# Side-chain edits in a nanobody directed at Immunity protein 35

The site on Immunity protein 35 from Pelagibius litoralis posed a mixed chemical problem: aliphatic and aromatic side chains lay among acidic ones, so a binder had to cover nonpolar surface without stranding charges away from water. All structures and changes in binding described here were computed predictions, and none was checked by experiment.

Target sequence: MPHDPKILERLRDATAALTRLERGEEPSPEELKAAPKLDWWYLTEHHGALALGGVVTGHPTLPEGAHIYTSCLLWVAEDQRAARTLSRFYRLGTPLDDVLATKN

Starting nanobody: QVQLVESGGGLVQAGDSLRVSCAGSGFTFRNANLGWFRQAPGKEREFVASIGILNIKFYADSVRGRFTISRDNAESMMYLQMNSLKPEDTAVYYCAAGKFRRRFVGNEEEYQYWGQGTQVTVSS

Predicted starting complex, target first:
């Protein structure tokens, strides 16, 4: 499992975000603007934790269009257009299941 | 021993609403991917809706906008609210549960446990 040298900071940030989200607040416009987008996304298990897989754009450190697995998935918006992982918010585009359903 | 028990089926008229329920026992309900499938006479069983661990939902195109899937982990219940019912919705409705493994959630192979079904009949 990759080490996260900023794990305590990420945990504090994620806890603050989840507290707001559990009260029914939406992610702020700034949070969504900064968020990378996942397309062809799917729910998976990665390093023993619930995660999203998908193709990313706008990630701060990863190449455009790379396939990734996120850190631990903590929250998904009711409309399924946003998610929060341990590390950050993601905007969610087309789920993989929708692509696979049209191929049959 | 895992059990899934559907209830709430019945005879209704086109345009009516109906809610079917699924009670689960014998497994860790909150960790399961859950789904509804249906089978009309003479047809193959087909996917209706699924709900995952973080309430991630998918619907078959034929029911999208009319049906709503939900779960109550505290009571170990899953529900399917069916609005604007059509005669084409007539089928036996099955509750299904599977251990999380990513694949296409509309595929029956993703679900290891199945209920006995509840009949929904929609007359014109």
């Amino acid at each position: 499992m990759p080490h996260d040298p900023k794990i305590l900071e990420r945990l504090r940030d994620a806890t603050a975000a989840l507290t707001r989200l559990e009260r029914g607040e939406e992610p702020s416009p700034e949070e969504l603007k900064a968020a990378p987008k996942l397309d062809w996304w799917y729910l998976t298990e990665h390093h023993g934790a619930l995660a999203l897989g998908g193709v990313v754009t706008g990630h701060p450190t990863l190449p455009e269009g790379a396939h990734i697995y996120t850190s631990c998935l903590l929250w998904v918006a009711e409309d399924q257009r946003a998610a929060r992982t341990l590390s950050r918010f993601y905007r969610l585009g087309t789920p993989l299941d929708d692509v696979l359903a049209t191929k049959n | 021993q895992v059990q899934l028990v559907e209830s709430g089926g019945g005879l209704v008229q086109a345009g009516d609403s109906l809610r079917v329920s699924c009670a689960g026992s014998g497994f860790t309900f909150r960790n399961a991917n859950l789904g509804w499938f249906r089978q009309a006479p003479g047809k193959e069983r087909e996917f209706v809706a699924s709900i995952g661990i973080l309430n991630i939902k998918f619907y078959a195109d034929s029911v999208r906008g009319r049906f709503t899937i939900s779960r109550d982990n505290a009571e170990s219940m899953m529900y399917l609210q069916m609005n604007s019912l059509k005669p084409e919705d007539t089928a036996v409705y099955y509750c299904a549960a599977g251990k999380f493994r990513r694949r296409f959630v509309g595929n029956e192979e993703e679900y290891q446990y199945w209920g006995q079904g509840t009949q929904v009949t929609v007359s014109s």

Residues were numbered sequentially along each chain, not by an antibody scheme. Each round edited the best nanobody so far, called the working design.

## Round 1

F100->N, R102->G and R103->I altered CDR3. Binder F100 had rested against target L43, T44, E45 and L50, while R102 had grazed target Y42, L43 and T44, and R103 target D97. Predicted binding by the variant trailed far behind that of the working design. No reliable pose emerged. Losing the ring was a plausible cause, though inseparable from the other edits.

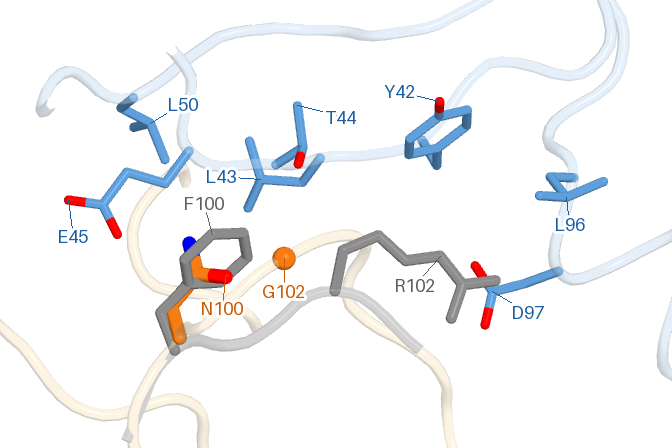
F100->N and R102->G laid onto the earlier pose near target Y42, L43, T44, E45 and L50, with old side chains gray, new ones orange and target residues blue. Throughout, dashed lines are the polar contacts of just the one model drawn; the text follows the consensus of the predictions, so the two can differ.

## Round 2

F100->L replaced the same ring, and V105->D changed a residue that had brushed target D97. With the working design as the baseline, the pair sharply lowered predicted affinity. The complex could not be modelled confidently. Leucine may have covered the strand poorly, or the new carboxylate may have repelled target D97.

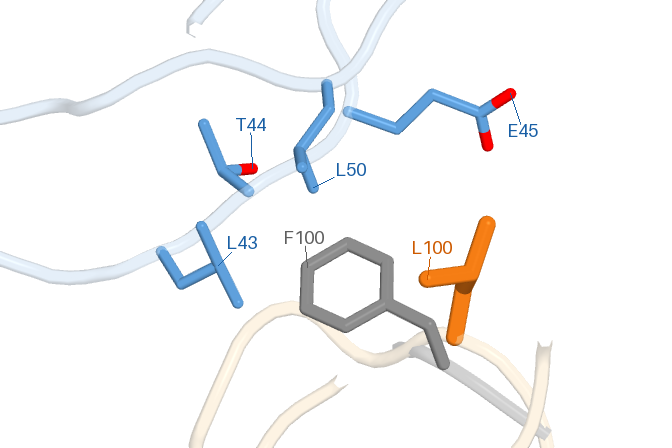
F100->L laid onto the earlier pose beside target L43, T44, E45 and L50.

## Round 3

F100->D alone replaced the ring lying on target L43, T44, E45 and L50. With this edit, computed binding came out far weaker than for the working design. Again no dependable pose was found. Aspartate probably suited neither the target's leucines nor its acidic E45.

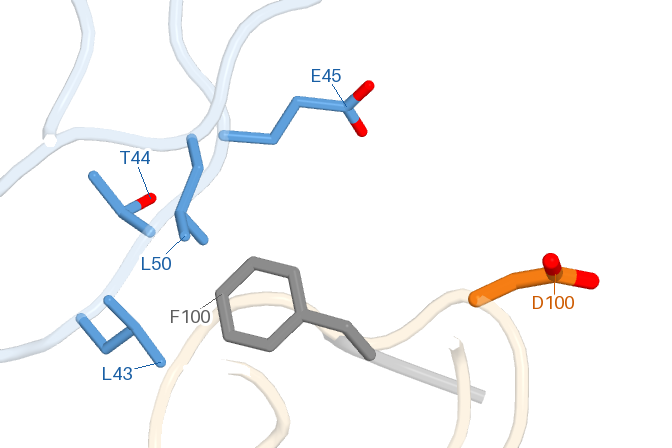
F100->D laid onto the earlier pose beside target L43, T44, E45 and L50.

## Round 4

R102->T was paired with G106->R. Binder R102 had only skimmed target Y42, L43 and T44, and G106 had lacked a steady contact. The model indicated a stronger interface, and both edits were carried forward.

T102 packed against target L43 and hydrogen-bonded to its backbone. R106 formed salt bridges with target D97 and D98 and lay against A101, while binder R103 settled onto target Y42. Backbone bonding and charge pairing may both have helped.

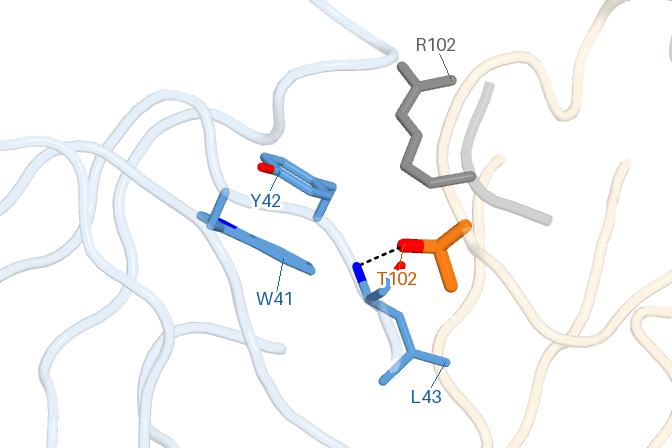
R102->T near target W41, Y42 and L43, with the old binder laid onto the new pose.

## Round 5

G52->Q and R101->V changed residues without steady contacts, and R103->P replaced one resting on target Y42 and L96. Per the model, the combination greatly enhanced recognition of the target, and it became the working design.

V101 covered target L43 and T44, P103 retained target Y42, and Q52 grazed target L43. Binder F58 regained target W41, whereas binder L54, F100 and R106 lost target V76, E45 and D98, respectively. Added nonpolar packing and a proline-stiffened loop were plausible contributors, but neither was isolated.

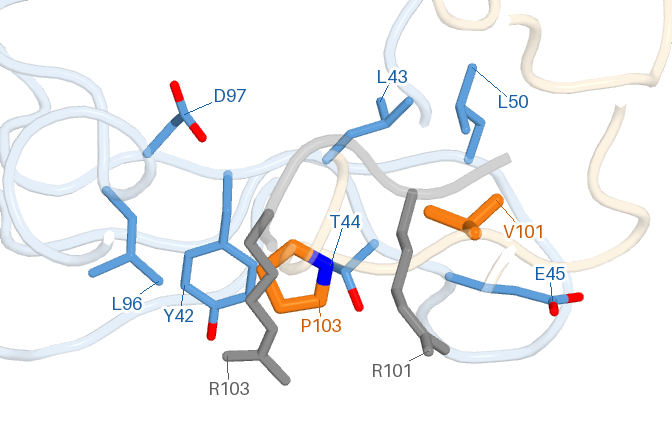
R103->P and R101->V with target Y42, L43, T44 and L96.

## Round 6

F58->Y added a hydroxyl to a CDR2 ring touching target W41 and D97. The variant was predicted to bind about as well as the working design, and F58 was kept. Y58 held target D97 but left W41, suggesting that an aromatic ring here tolerated some shift in contacts.

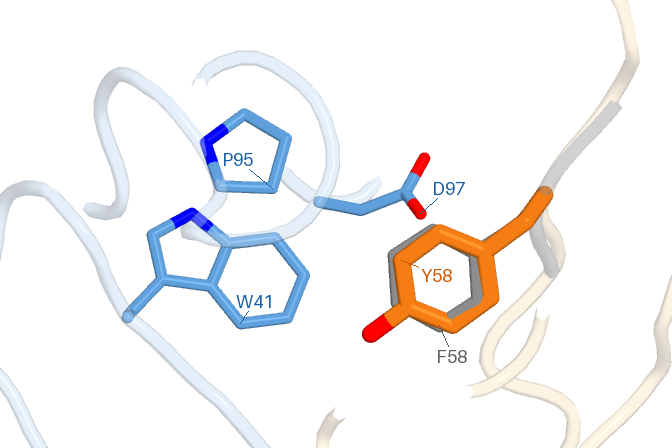
F58->Y with target W41, P95 and D97.

## Round 7

F58->I and F104->L removed rings that had lain on target W41 and D97, and on target L100, respectively. Predicted binding by the variant fell far short of that of the working design.

I58 met target P95 and D97, and L104 only brushed target D97 and L100. Binder Q52 and I53 gained packing on target L43, as did L54 on target V76, but this apparently did not offset the lost aromatic surface.

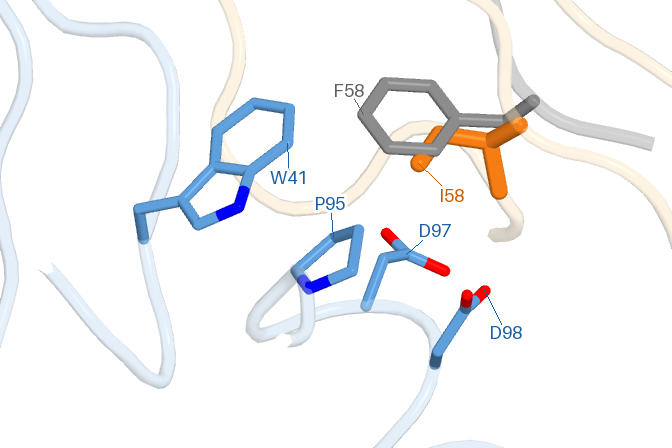
F58->I with target W41, P95, D97 and D98.

## Round 8

L54->V, F104->W and R106->V came together. Binder L54 had contacted target L50 and L73, F104 target L100, and R106 target A101 and, through a salt bridge, D97. Relative to the working design, the edits greatly lowered computed affinity. Without a trustworthy pose, the lost charge and altered side-chain sizes remained only candidate causes.

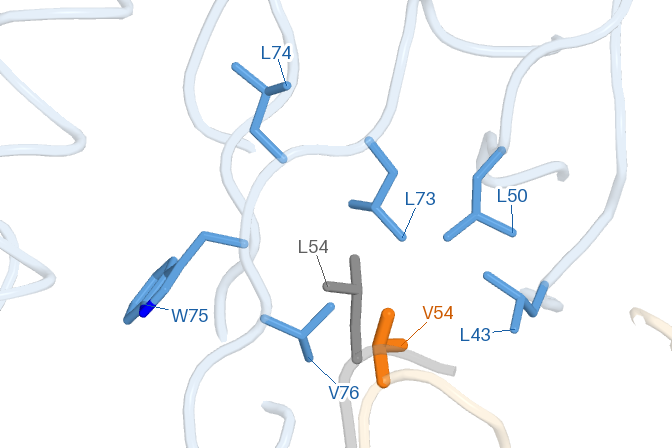
L54->V with target L50, L73, L74, W75 and V76.

## Round 9

N33->S in CDR1 accompanied Q52->V and N55->D in CDR2. Binder N33 and Q52 had lightly touched target L43, and N55 target Q80. With these edits, modelled binding came out much weaker than for the working design.

The nanobody adopted a different pose, with V52 against target L50 and no steady partner for binder S33 or D55. The faint original contacts did not explain so large a loss.

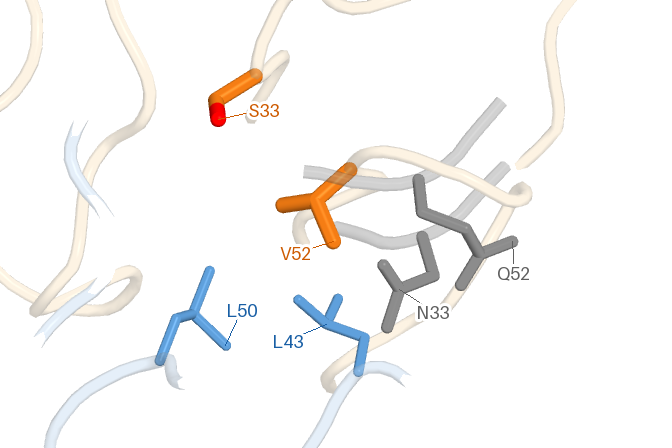
Q52->V and N33->S with target L43 and L50.

## Round 10

V101->I enlarged a residue on target L43 and T44, while F104->L removed the ring on target L100. The model rated the interface about equally strong, and the working design stayed unchanged.

I101 kept the same partners, L104 scarcely reached target L100, and binder L54 gained target V76. Unless I101 compensated for L104, this pointed to F58->I as the main liability in round 7.

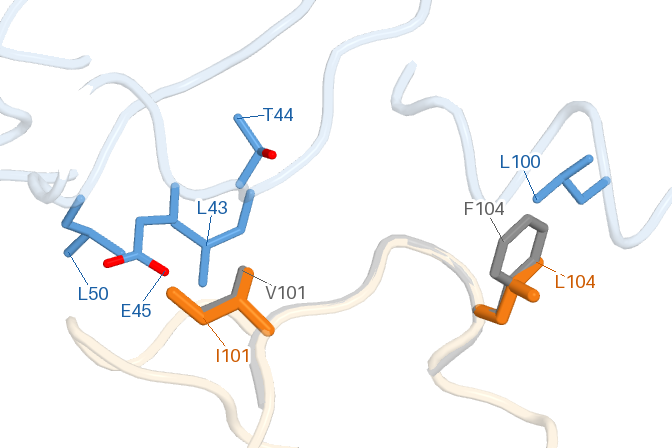
V101->I and F104->L with target L43, T44 and L100.

## Round 11

I53->Y, L54->W and V105->N were combined. Binder I53 had lain on target L50, L54 on target L50 and L73, and V105 had grazed target D97. Per the model, the edits severely impaired recognition relative to the working design.

Y53 and N105 kept their predecessors' contacts, W54 spread across target L73 through V76 but left L50, and binder Q52 packed against target L43. The contacts offered no clear explanation, although adjacent bulky rings might have strained CDR2.

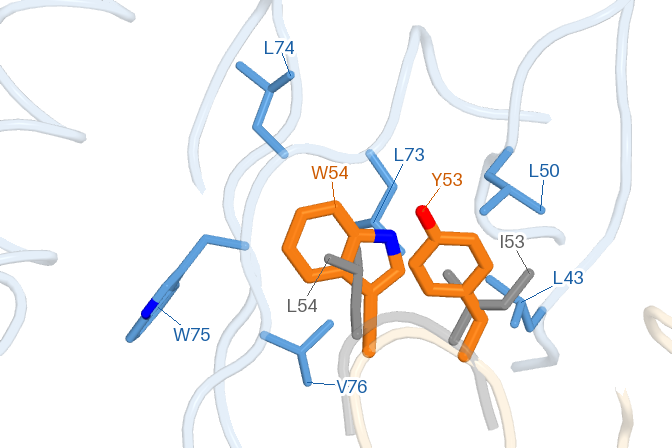
L54->W and I53->Y with target L50, L73, L74, W75 and V76.

## Round 12

I53->V, T102->Q and R106->K changed residues that had, respectively, rested on target L50, brushed target L43, and paired with target D97 while touching A101. The variant was expected to bind worse than the working design.

V53 and Q102 kept similar contacts. K106 stayed against target D97 and A101 but hydrogen-bonded to the D97 backbone and moved its salt bridge to D98. Binder R64 also paired with target D98, and V105 engaged target D97. These additions left the decline unexplained, although arginine's pairing with D97 may have mattered.

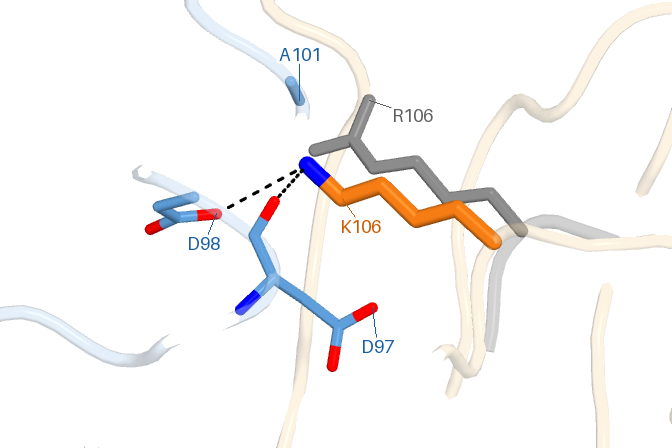
R106->K with target D97, D98 and A101.

## Round 13

V101->H replaced the valine on target L43 and T44, and P103->I the proline on target Y42. Predicted binding by the variant lagged far behind that of the working design.

H101 met target L43 and L50, and I103 reached target Y42, L96 and L100. A polar ring among leucines, or the loss of proline's backbone restraint, may have outweighed the wider contact.

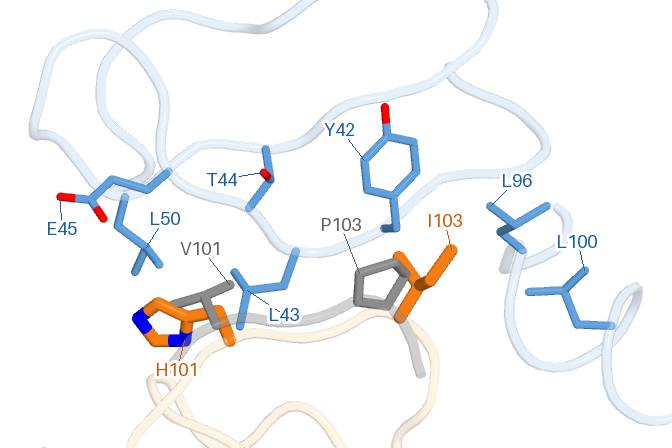
P103->I and V101->H with target Y42, L43, L50, L96 and L100.

## Round 14

I53->P alone changed a CDR2 residue lying against target L50. With the working design as the baseline, it raised predicted affinity and was carried forward.

P53 lay on target L43 instead, binder Q52 also closed onto L43, and binder P103 gained target L96. Proline probably favored a loop shape that seated the nanobody more snugly.

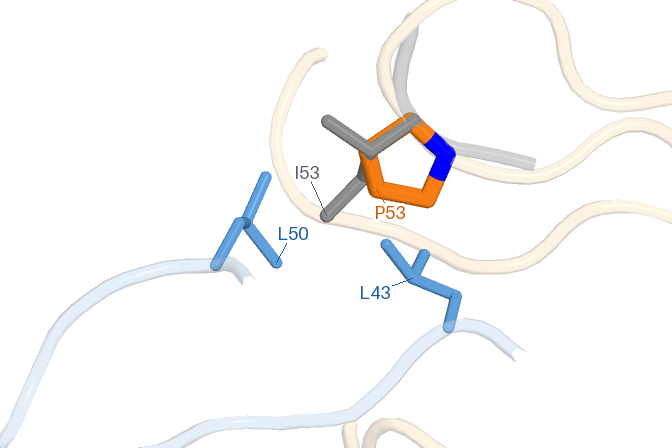
I53->P with target L43 and L50.

## Round 15

P53->L, V101->H and R106->G were made together. Binder P53 had covered target L43, V101 target L43 and T44, and R106 had formed a salt bridge with target D97 while touching A101. With these edits, computed binding came out far weaker than for the working design.

L53 shifted to target L50, while H101 and G106 made only glancing contacts. Binder R64 paired with target D98, and V105 engaged target D97, apparently without making up for the weakened packing and lost arginine.

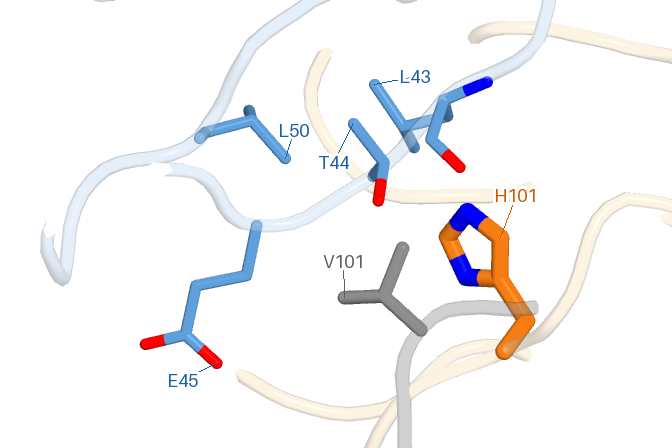
V101->H with target L43, T44, E45 and L50.

## Round 16

I56->F enlarged a CDR2 residue seated among target W41, L43 and V76. The model indicated a weaker interface than in the working design, so I56 was kept.

F56 retained those partners and added target L52 and L73, but binder F58 lost target P95. The larger ring may have disturbed the seating of its neighbors.

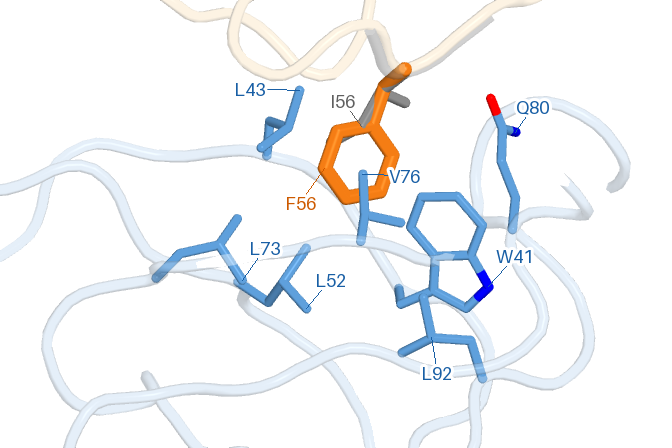
I56->F with target W41, L43, L52, L73 and V76.

## The final design and the target's preferences

The best design came from round 14 and carried G52->Q, I53->P, R101->V, R102->T, R103->P and G106->R. It was predicted to bind far better than the starting nanobody, with a confidently modelled interface.

Final nanobody: QVQLVESGGGLVQAGDSLRVSCAGSGFTFRNANLGWFRQAPGKEREFVASIQPLNIKFYADSVRGRFTISRDNAESMMYLQMNSLKPEDTAVYYCAAGKFVTPFVRNEEEYQYWGQGTQVTVSS

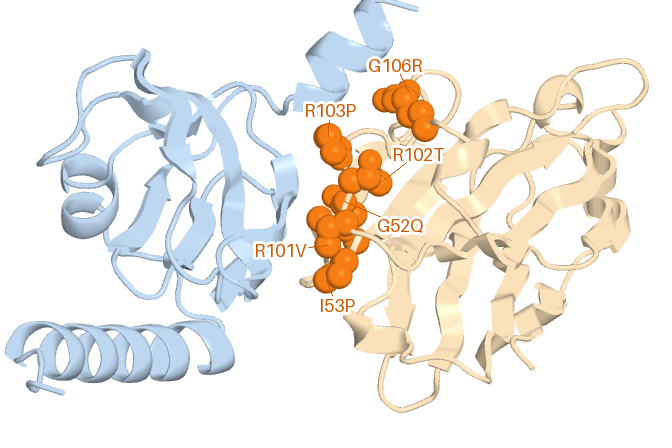
The final complex, with the target pale blue, the binder pale orange and side chains differing from the start as orange spheres.

The predictions favored compact packing around target L43, supplied by binder Q52, P53, I56 and V101, with binder L54 covering target L50, L73 and L74. They also favored an aromatic residue at binder position 58, proline at 103 against target Y42 and L96, and a nonpolar residue at 104 near target L100. Positive side chains met the acids, binder K57 pairing with target E78 and binder R106 with target D97. Several of these preferences rested on combined edits, and K57 was never varied.

Binder F100 was not a main contact in the final model, but every early variant lacking it fared far worse. The predictions argued against an acid there, against phenylalanine at 56 and, less directly, against bulky rings at 53 and 54 or histidine at 101. Overall, they favored close fit over simply touching more of the target.